The target is a PilZ domain-containing protein from Thalassobacillus.

Target sequence: MYYRRNEAFRYSFEPNLAAKFIANTSEQTKGELHILDISLHGMKVNLPAHPYQKGDKIFIQFMLVNQQFDVDGEIVWLKPLGKKVQAGVQLSTTESVRKQLVDQLKVYAKKKNDSAG

Starting nanobody, numbered sequentially along the chain: QVQLQESGGGLVQAGGSLRLSCAASGSITIYGPVTWYRQAPGKQREWVATMAVFEPETYASSVEGRFTLSRDNAKNTVYLQMNSLKPEDTAVYYCNLRRNNVDYWGQGTQVTVSS

Predicted structure:
Amino acid sequence: MYYRRNEAFRYSFEPNLAAKFIANTSEQTKGELHILDISLHGMKVNLPAHPYQKGDKIFIQFMLVNQQFDVDGEIVWLKPLGKKVQAGVQLSTTESVRKQLVDQLKVYAKKKNDSAG
Amino acid sequence: QVQLQESGGGLVQAGGSLRLSCAASGSITIYGPVTWYRQAPGKQREWVATMAVFEPETYASSVEGRFTLSRDNAKNTVYLQMNSLKPEDTAVYYCNLRRNNVDYWGQGTQVTVSS
């Protein structure tokens, strides 16, 4: 886990974390994405290729250790990378969900560190 | 915060149709699971139908074949199309969103089916 300015919480997944999603495109695009990193208010993700737009709403479901998270978000930037699209997602979470997220990320990081050791 | 608003209820003769709407406002989408319940006077709230995210929709046996769920992403709205209505369908209908073990409910919409 990496802290910047004591006020920020941010975790980078290695390997990237698989998740399920549905986006508000005209075709109701859904499938699997990979989360590259997550903070209390945002994610960087790799999406399967599709003509997404800034402002598109997205629902993302992922598992950390023993807890499923269901988060709503909005695409705020896009970077096409050929067969995939990298995107920034601004998350709409409650304080309770953010606390649970921090707790589960700490457990996840500890388990990963123990396995690497 | 999340606000859910049901609408589309009313009085209809047996055999008629109504379409209920569940619209979400604020920052939450209706792309997660959405469930309809109904409650008749003096009875417990009963499950009617669930619009799943990654699985097919499911319906209570009493409404299967007559009720159909759909979603309009642009309006952030889930619909319950109710056909072949019976007096037994008379109830207040509620939509429910569940996120991370928190339930969000609308205020309900009255459906009355006359014989």

All structures and effects on binding described here come from computation, not from experiment.

## Design 1

The starting nanobody, our first reference, receives G32->E + F54->L + Y104->V. Its G32 grazes target F59, its F54 rests on target K20, F21 and Q61, and its Y104 has no steady contact. The modelled interface deteriorates sharply. No reliable pose remains to show which mutation is responsible.

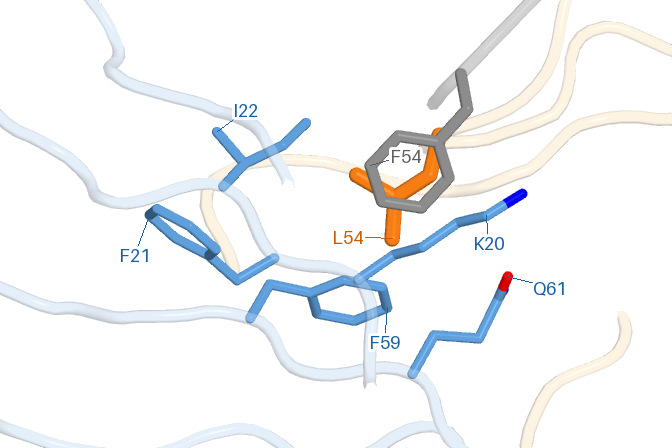
F54->L near target K20, F21 and Q61, with the old side chain gray, the new one orange and target residues blue. These views use one predicted model apiece and draw its polar contacts as dashes; the description keeps to bonds found in a majority of the models.

## Design 2

T29->V + R99->E changes two partners of target D72: T29 hydrogen-bonds to it, while R99 forms a salt bridge and also touches target F59. The pair is expected to hurt. The pose shifts, V29 only brushes target N24, and E99 sits beside D72, where like charges probably repel.

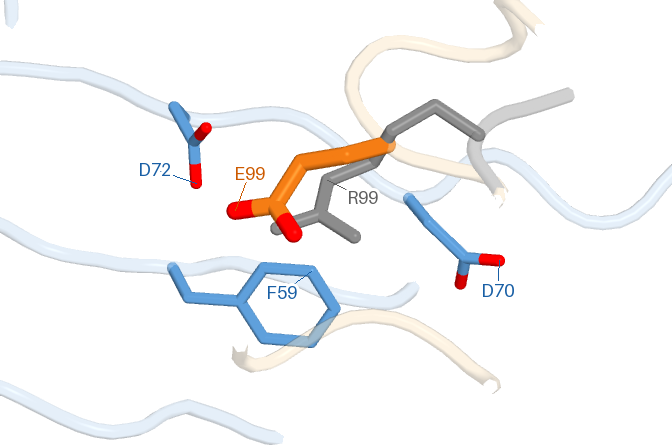
R99->E beside target F59, D70 and D72.

## Design 3

T29->Y + F54->T replaces the threonine bonded to target D72 and the ring on target K20, F21 and Q61. This is predicted to be harmless but no gain, so the reference stays. Y29 lies against target K57 and D72, and T54 against target K20 and G31. Either both swaps are tolerated or their effects offset each other.

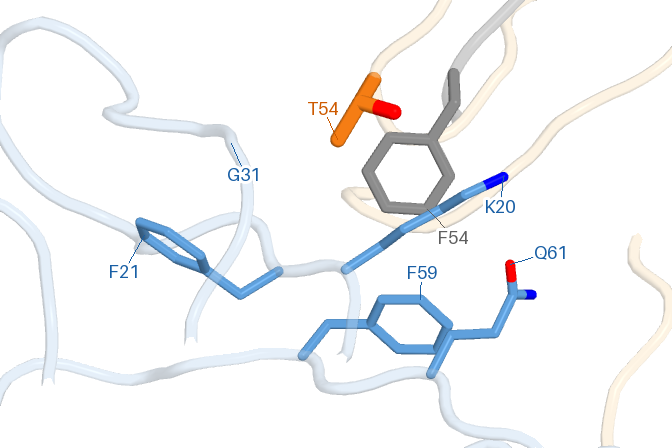
F54->T with target K20, F21, G31 and Q61.

## Design 4

In S27->T + R99->S + Y104->K, the main contact involved is R99's salt bridge to target D72; S27 only skims target D72 and S92. The design is predicted to diminish binding. T27 and K104 add no contacts, and S99 hydrogen-bonds to D72, plausibly a poor substitute for a charge pair.

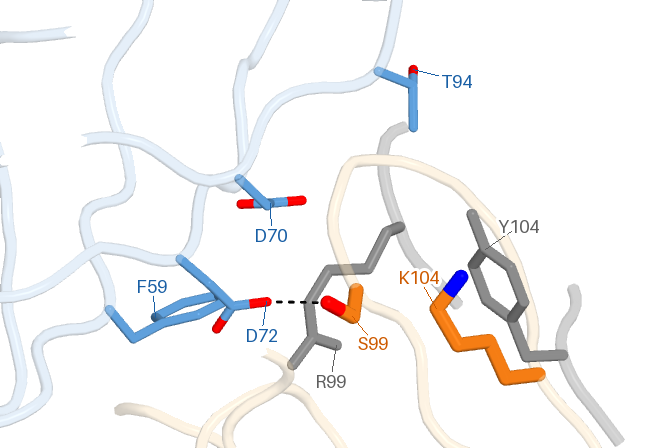
R99->S + Y104->K with target F59, D72 and T94.

## Design 5

S27->A + T29->V + G32->I puts nonpolar side chains at two positions by target D72 and one by target F59. It is predicted to be very harmful, and no dependable pose emerges. Valine lacks threonine's hydrogen-bonding hydroxyl, and isoleucine may crowd the space glycine leaves.

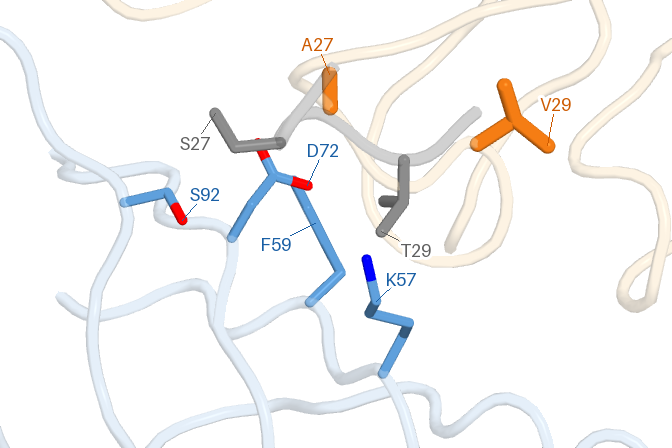
T29->V + S27->A laid onto the reference pose, near target K57, D72 and S92.

## Design 6

T29->R + F54->Q alters the hydrogen bonding to target D72 and the aromatic contact with target K20, F21 and Q61. This is expected to hurt badly. The nanobody cannot be placed with confidence, so contacts offer no explanation.

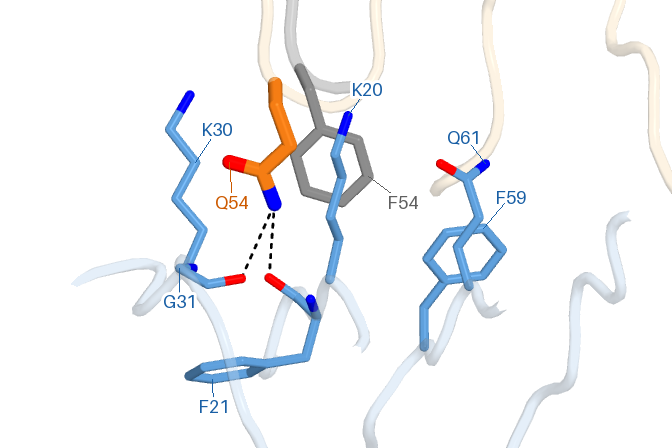
F54->Q among target K20, F21 and Q61.

## Design 7

G32->N + R99->W replaces two neighbors of target F59, including the arginine paired with target D72. The modelled interface deteriorates. In a shifted pose, N32 meets F59 and W99 hydrogen-bonds to D72. Losing the salt bridge is again a likely cost.

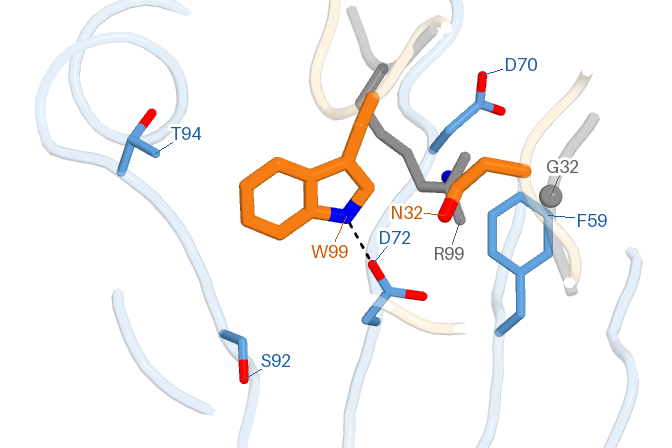
R99->W + G32->N around target F59, D70 and D72.

## Design 8

Next comes S27->T + I28->Y + Y31->H + N100->L. Binder S27 and I28 graze target D72, Y31 covers target I22, N24, K57 and F59, and N100 bonds to the backbone of target D70 and touches target V97. The set is predicted to be harmful. Y28 meets D72 and L100 meets target F69 and V97, but H31 keeps only N24. Reduced coverage and the missing hydrogen bond may outweigh the gains.

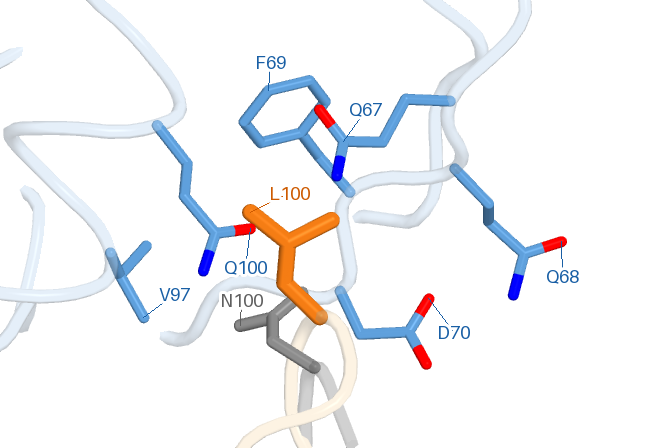
N100->L beside target F69, D70 and V97.

## Design 9

G26->T + F54->W + R99->Y + N100->R changes a glycine with no steady contact and the partners of target F21, D72 and D70, respectively. It is predicted to diminish binding greatly. No trustworthy pose results, though tyrosine's inability to keep the salt bridge could contribute.

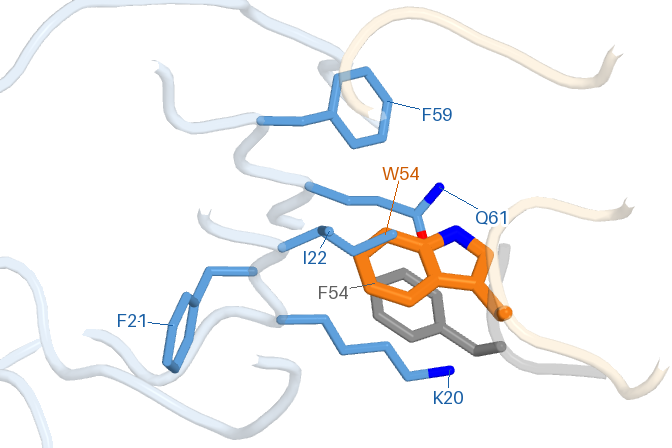
F54->W near target K20, F21 and Q61.

## Design 10

S27->T + I28->H + G32->Y + F54->W involves three residues in faint contact with target D72 or F59, plus the ring on target F21. The modelled interface deteriorates severely, leaving the pose uncertain. Added bulk at binder positions 32 and 54 is one possible cause.

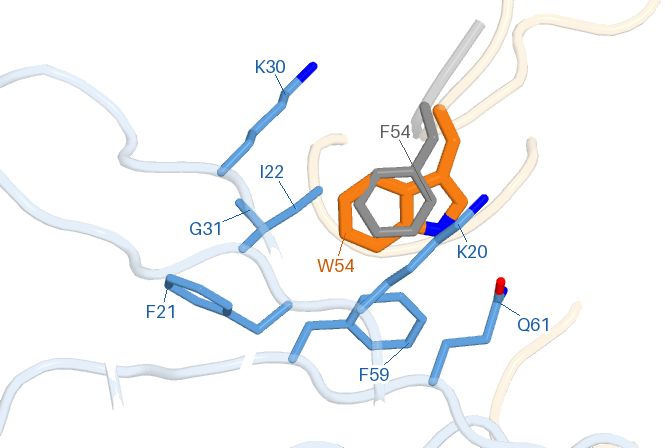
F54->W with target K20, F21, K30 and Q61.

## Design 11

S27->Q + F54->Y + R99->W swaps the serine skimming target D72, the ring on target F21 and the salt-bridging arginine. It is expected to hurt greatly, and the pose is unresolved. As in design 7, W99 removes a positive charge that probably matters.

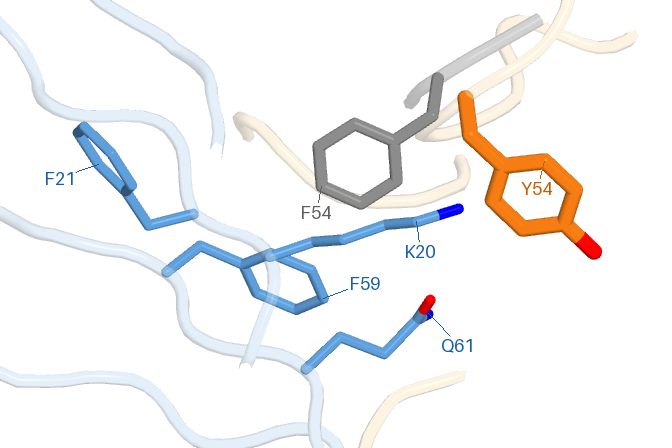
F54->Y laid onto the reference pose, with target K20, F21, F59 and Q61.

## Design 12

In T29->Q + Y31->L + N101->R, the old T29 bonds to target D72, Y31 covers target I22, N24, K57 and F59, and N101 has no steady partner. The modelled interface improves, and this becomes the reference.

Q29 trades its D72 bonds for contact with target K57, L31 settles against target A23, N24, K57, I58 and F59, and R101 stays free. Binder P33 also reaches F59. Leucine may fit this surface better than a rigid ring, though its effect is not isolated.

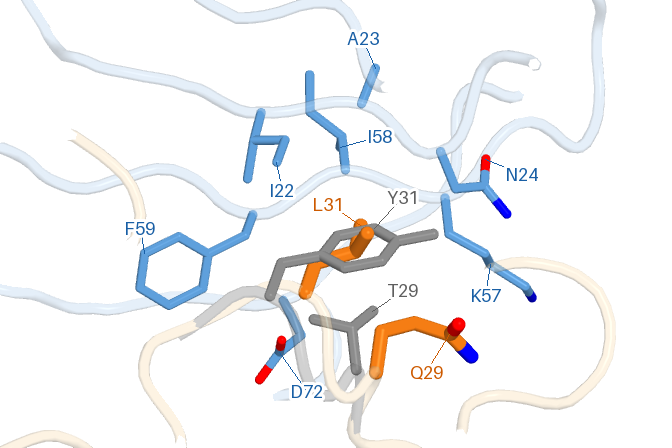
Y31->L + T29->Q among target N24, K57, I58, F59 and D72.

## Design 13

R99->K + N100->W + Y104->N changes CDR3, the third binding loop, where R99 pairs with target D72, N100 bonds to target D70 and Y104 now brushes target T94. The trio is predicted to be very harmful. K99 and N104 hold no steady contact, and W100 merely leans on D70. Losing both polar links together is the likely problem.

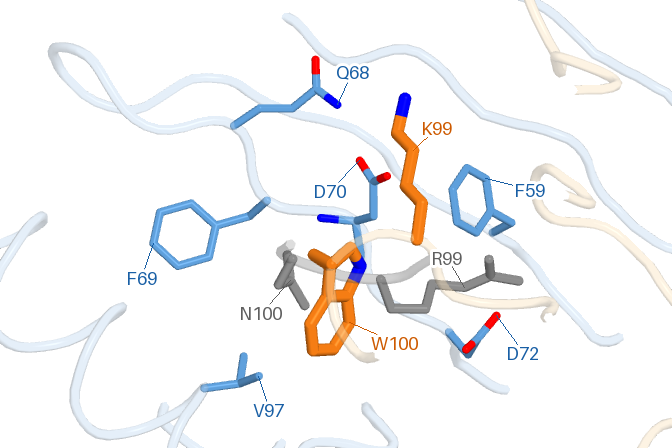
N100->W + R99->K near target D70, D72 and V97.

## Design 14

The mutations are I28->V + G32->P + P33->K + E57->D. Binder G32 grazes target F59 and binder P33 rests on it; the other two lack steady contacts. The combination is predicted to boost binding and is carried forward.

P32 takes over the F59 contact, while V28, K33 and D57 stay off the target. Q29 gains a backbone hydrogen bond to target N24, and I30 meets target I22 and N24, as L31 loses several contacts. Proline restricts the backbone, so moving it may reshape the loop favorably.

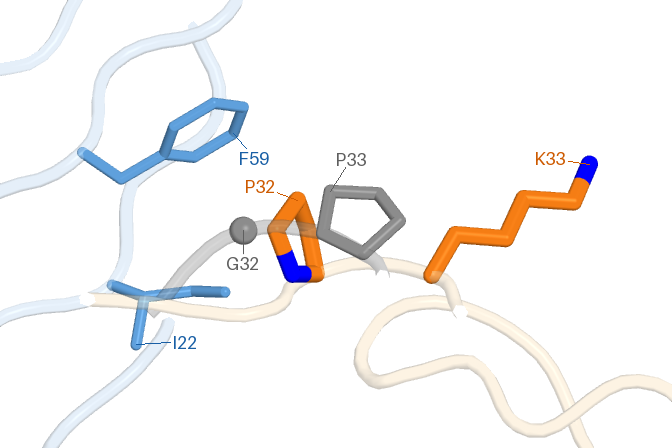
G32->P + P33->K beside target I22 and F59.

## Design 15

F54->S + R101->G shortens two side chains: F54 lies on target K20, F21 and I22, and R101 now touches target Q67. This is expected to hurt. S54 only skims target K30 and G101 has no steady partner, suggesting that lost packing is the cost.

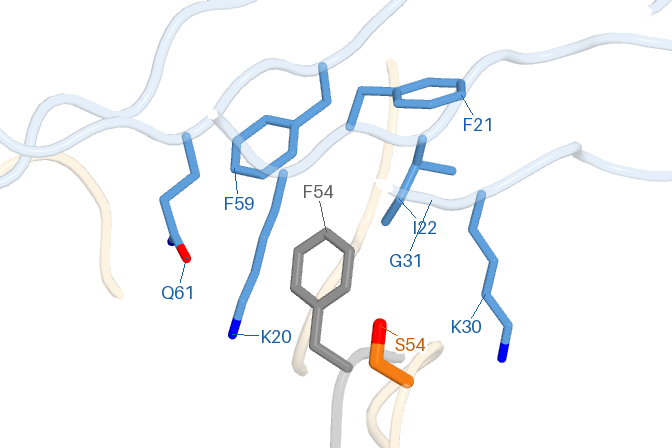
F54->S with target K20, F21, I22 and K30.

## Design 16

P32->L + V53->A + F54->W replaces the proline on target F59, the valine on target I22 and K30, and the ring on target K20, F21 and I22. The modelled interface deteriorates sharply. L32 and W54 both touch target I22 and F59, but A53 makes little contact and Q29 loses its bond to target N24. The larger side chains may displace neighboring residues.

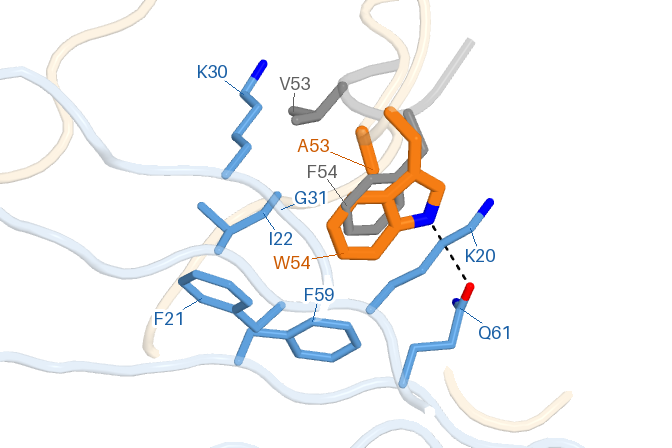
F54->W + V53->A among target K20, I22, K30 and F59.

## Design 17

In Q29->F + R99->K, the old Q29 touches target K57 and has a backbone hydrogen bond to target N24, while R99 touches target F59 and D70 and pairs with target D72. The design is predicted to be helpful and becomes the reference.

F29 spreads across target N24, K57, I58, F59 and D72, with a backbone hydrogen bond to D72. K99 keeps the salt bridge, and binder V53 and F54 gain contact with F59. The ring's broad packing plausibly helps, although the mutations are not separated. Lysine can evidently serve here, so design 13's loss may stem from its other mutations or its different reference.

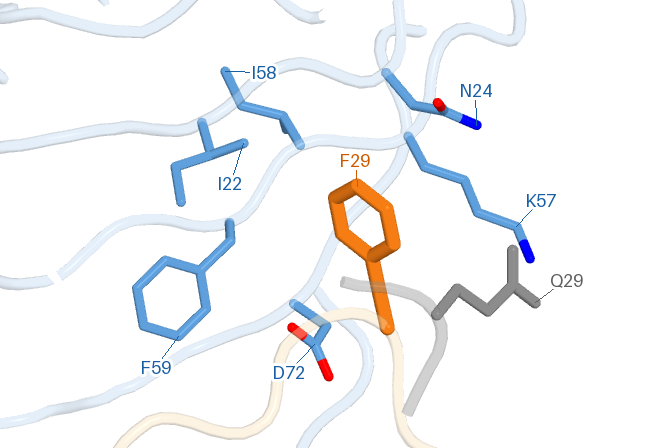
Q29->F against target N24, K57, I58, F59 and D72.

## Design 18

S27->F + F54->D + K99->R + N100->H changes two neighbors of target D72, the asparagine bonded to target D70, and the ring spanning target K20, F21, I22, F59 and Q61. It is predicted to diminish binding drastically, with no reliable pose. A charged aspartate on that largely nonpolar patch is one suspect.

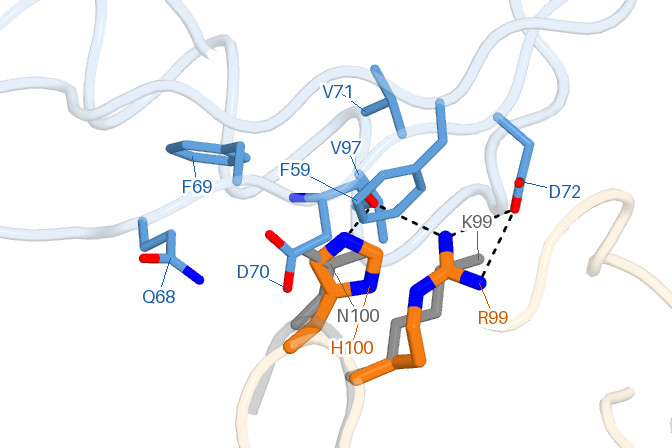
N100->H + K99->R near target D70, D72 and V97.

## Design 19

F29->L + I30->W + P32->T + F54->G replaces four residues that all touch target F59. This is expected to hurt severely. The pose is undetermined, perhaps because so much of one nonpolar cluster changes at once.

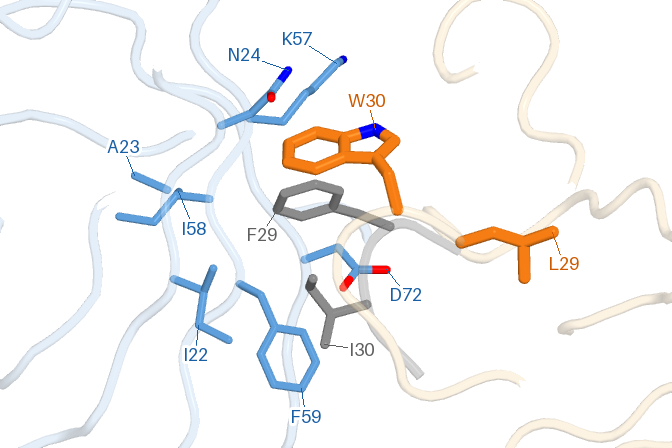
F29->L + I30->W with target I22, N24, K57 and F59.

## What the predictions favor

Design 17 is the best overall, with a modelled interface far better than the start. It accumulates I28->V + T29->F + Y31->L + G32->P + P33->K + E57->D + R99->K + N101->R.

Final sequence: QVQLQESGGGLVQAGGSLRLSCAASGSVFILPKVTWYRQAPGKQREWVATMAVFEPDTYASSVEGRFTLSRDNAKNTVYLQMNSLKPEDTAVYYCNLRKNRVDYWGQGTQVTVSS

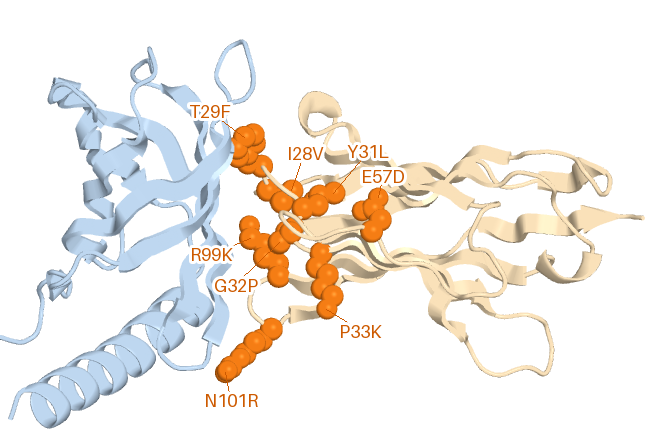
The final complex, with the target pale blue, the binder pale orange and side chains that differ from the start as orange spheres.

The predictions favor a nonpolar cluster around target F59, built from binder F29, I30, P32, V53 and F54. Beside it they favor polar links: a positive side chain at binder position 99 for target D72, asparagine at 100 for the backbone of target D70, and arginine at 101 for target Q67. Because mutations always come in groups, each preference is an inference.

The predictions argue against neutral or acidic residues at binder position 99, replacing N100, and the residues tried at 32 other than glycine or proline. At 54, phenylalanine is the safest choice: only threonine, alongside T29->Y, replaces it without a predicted loss.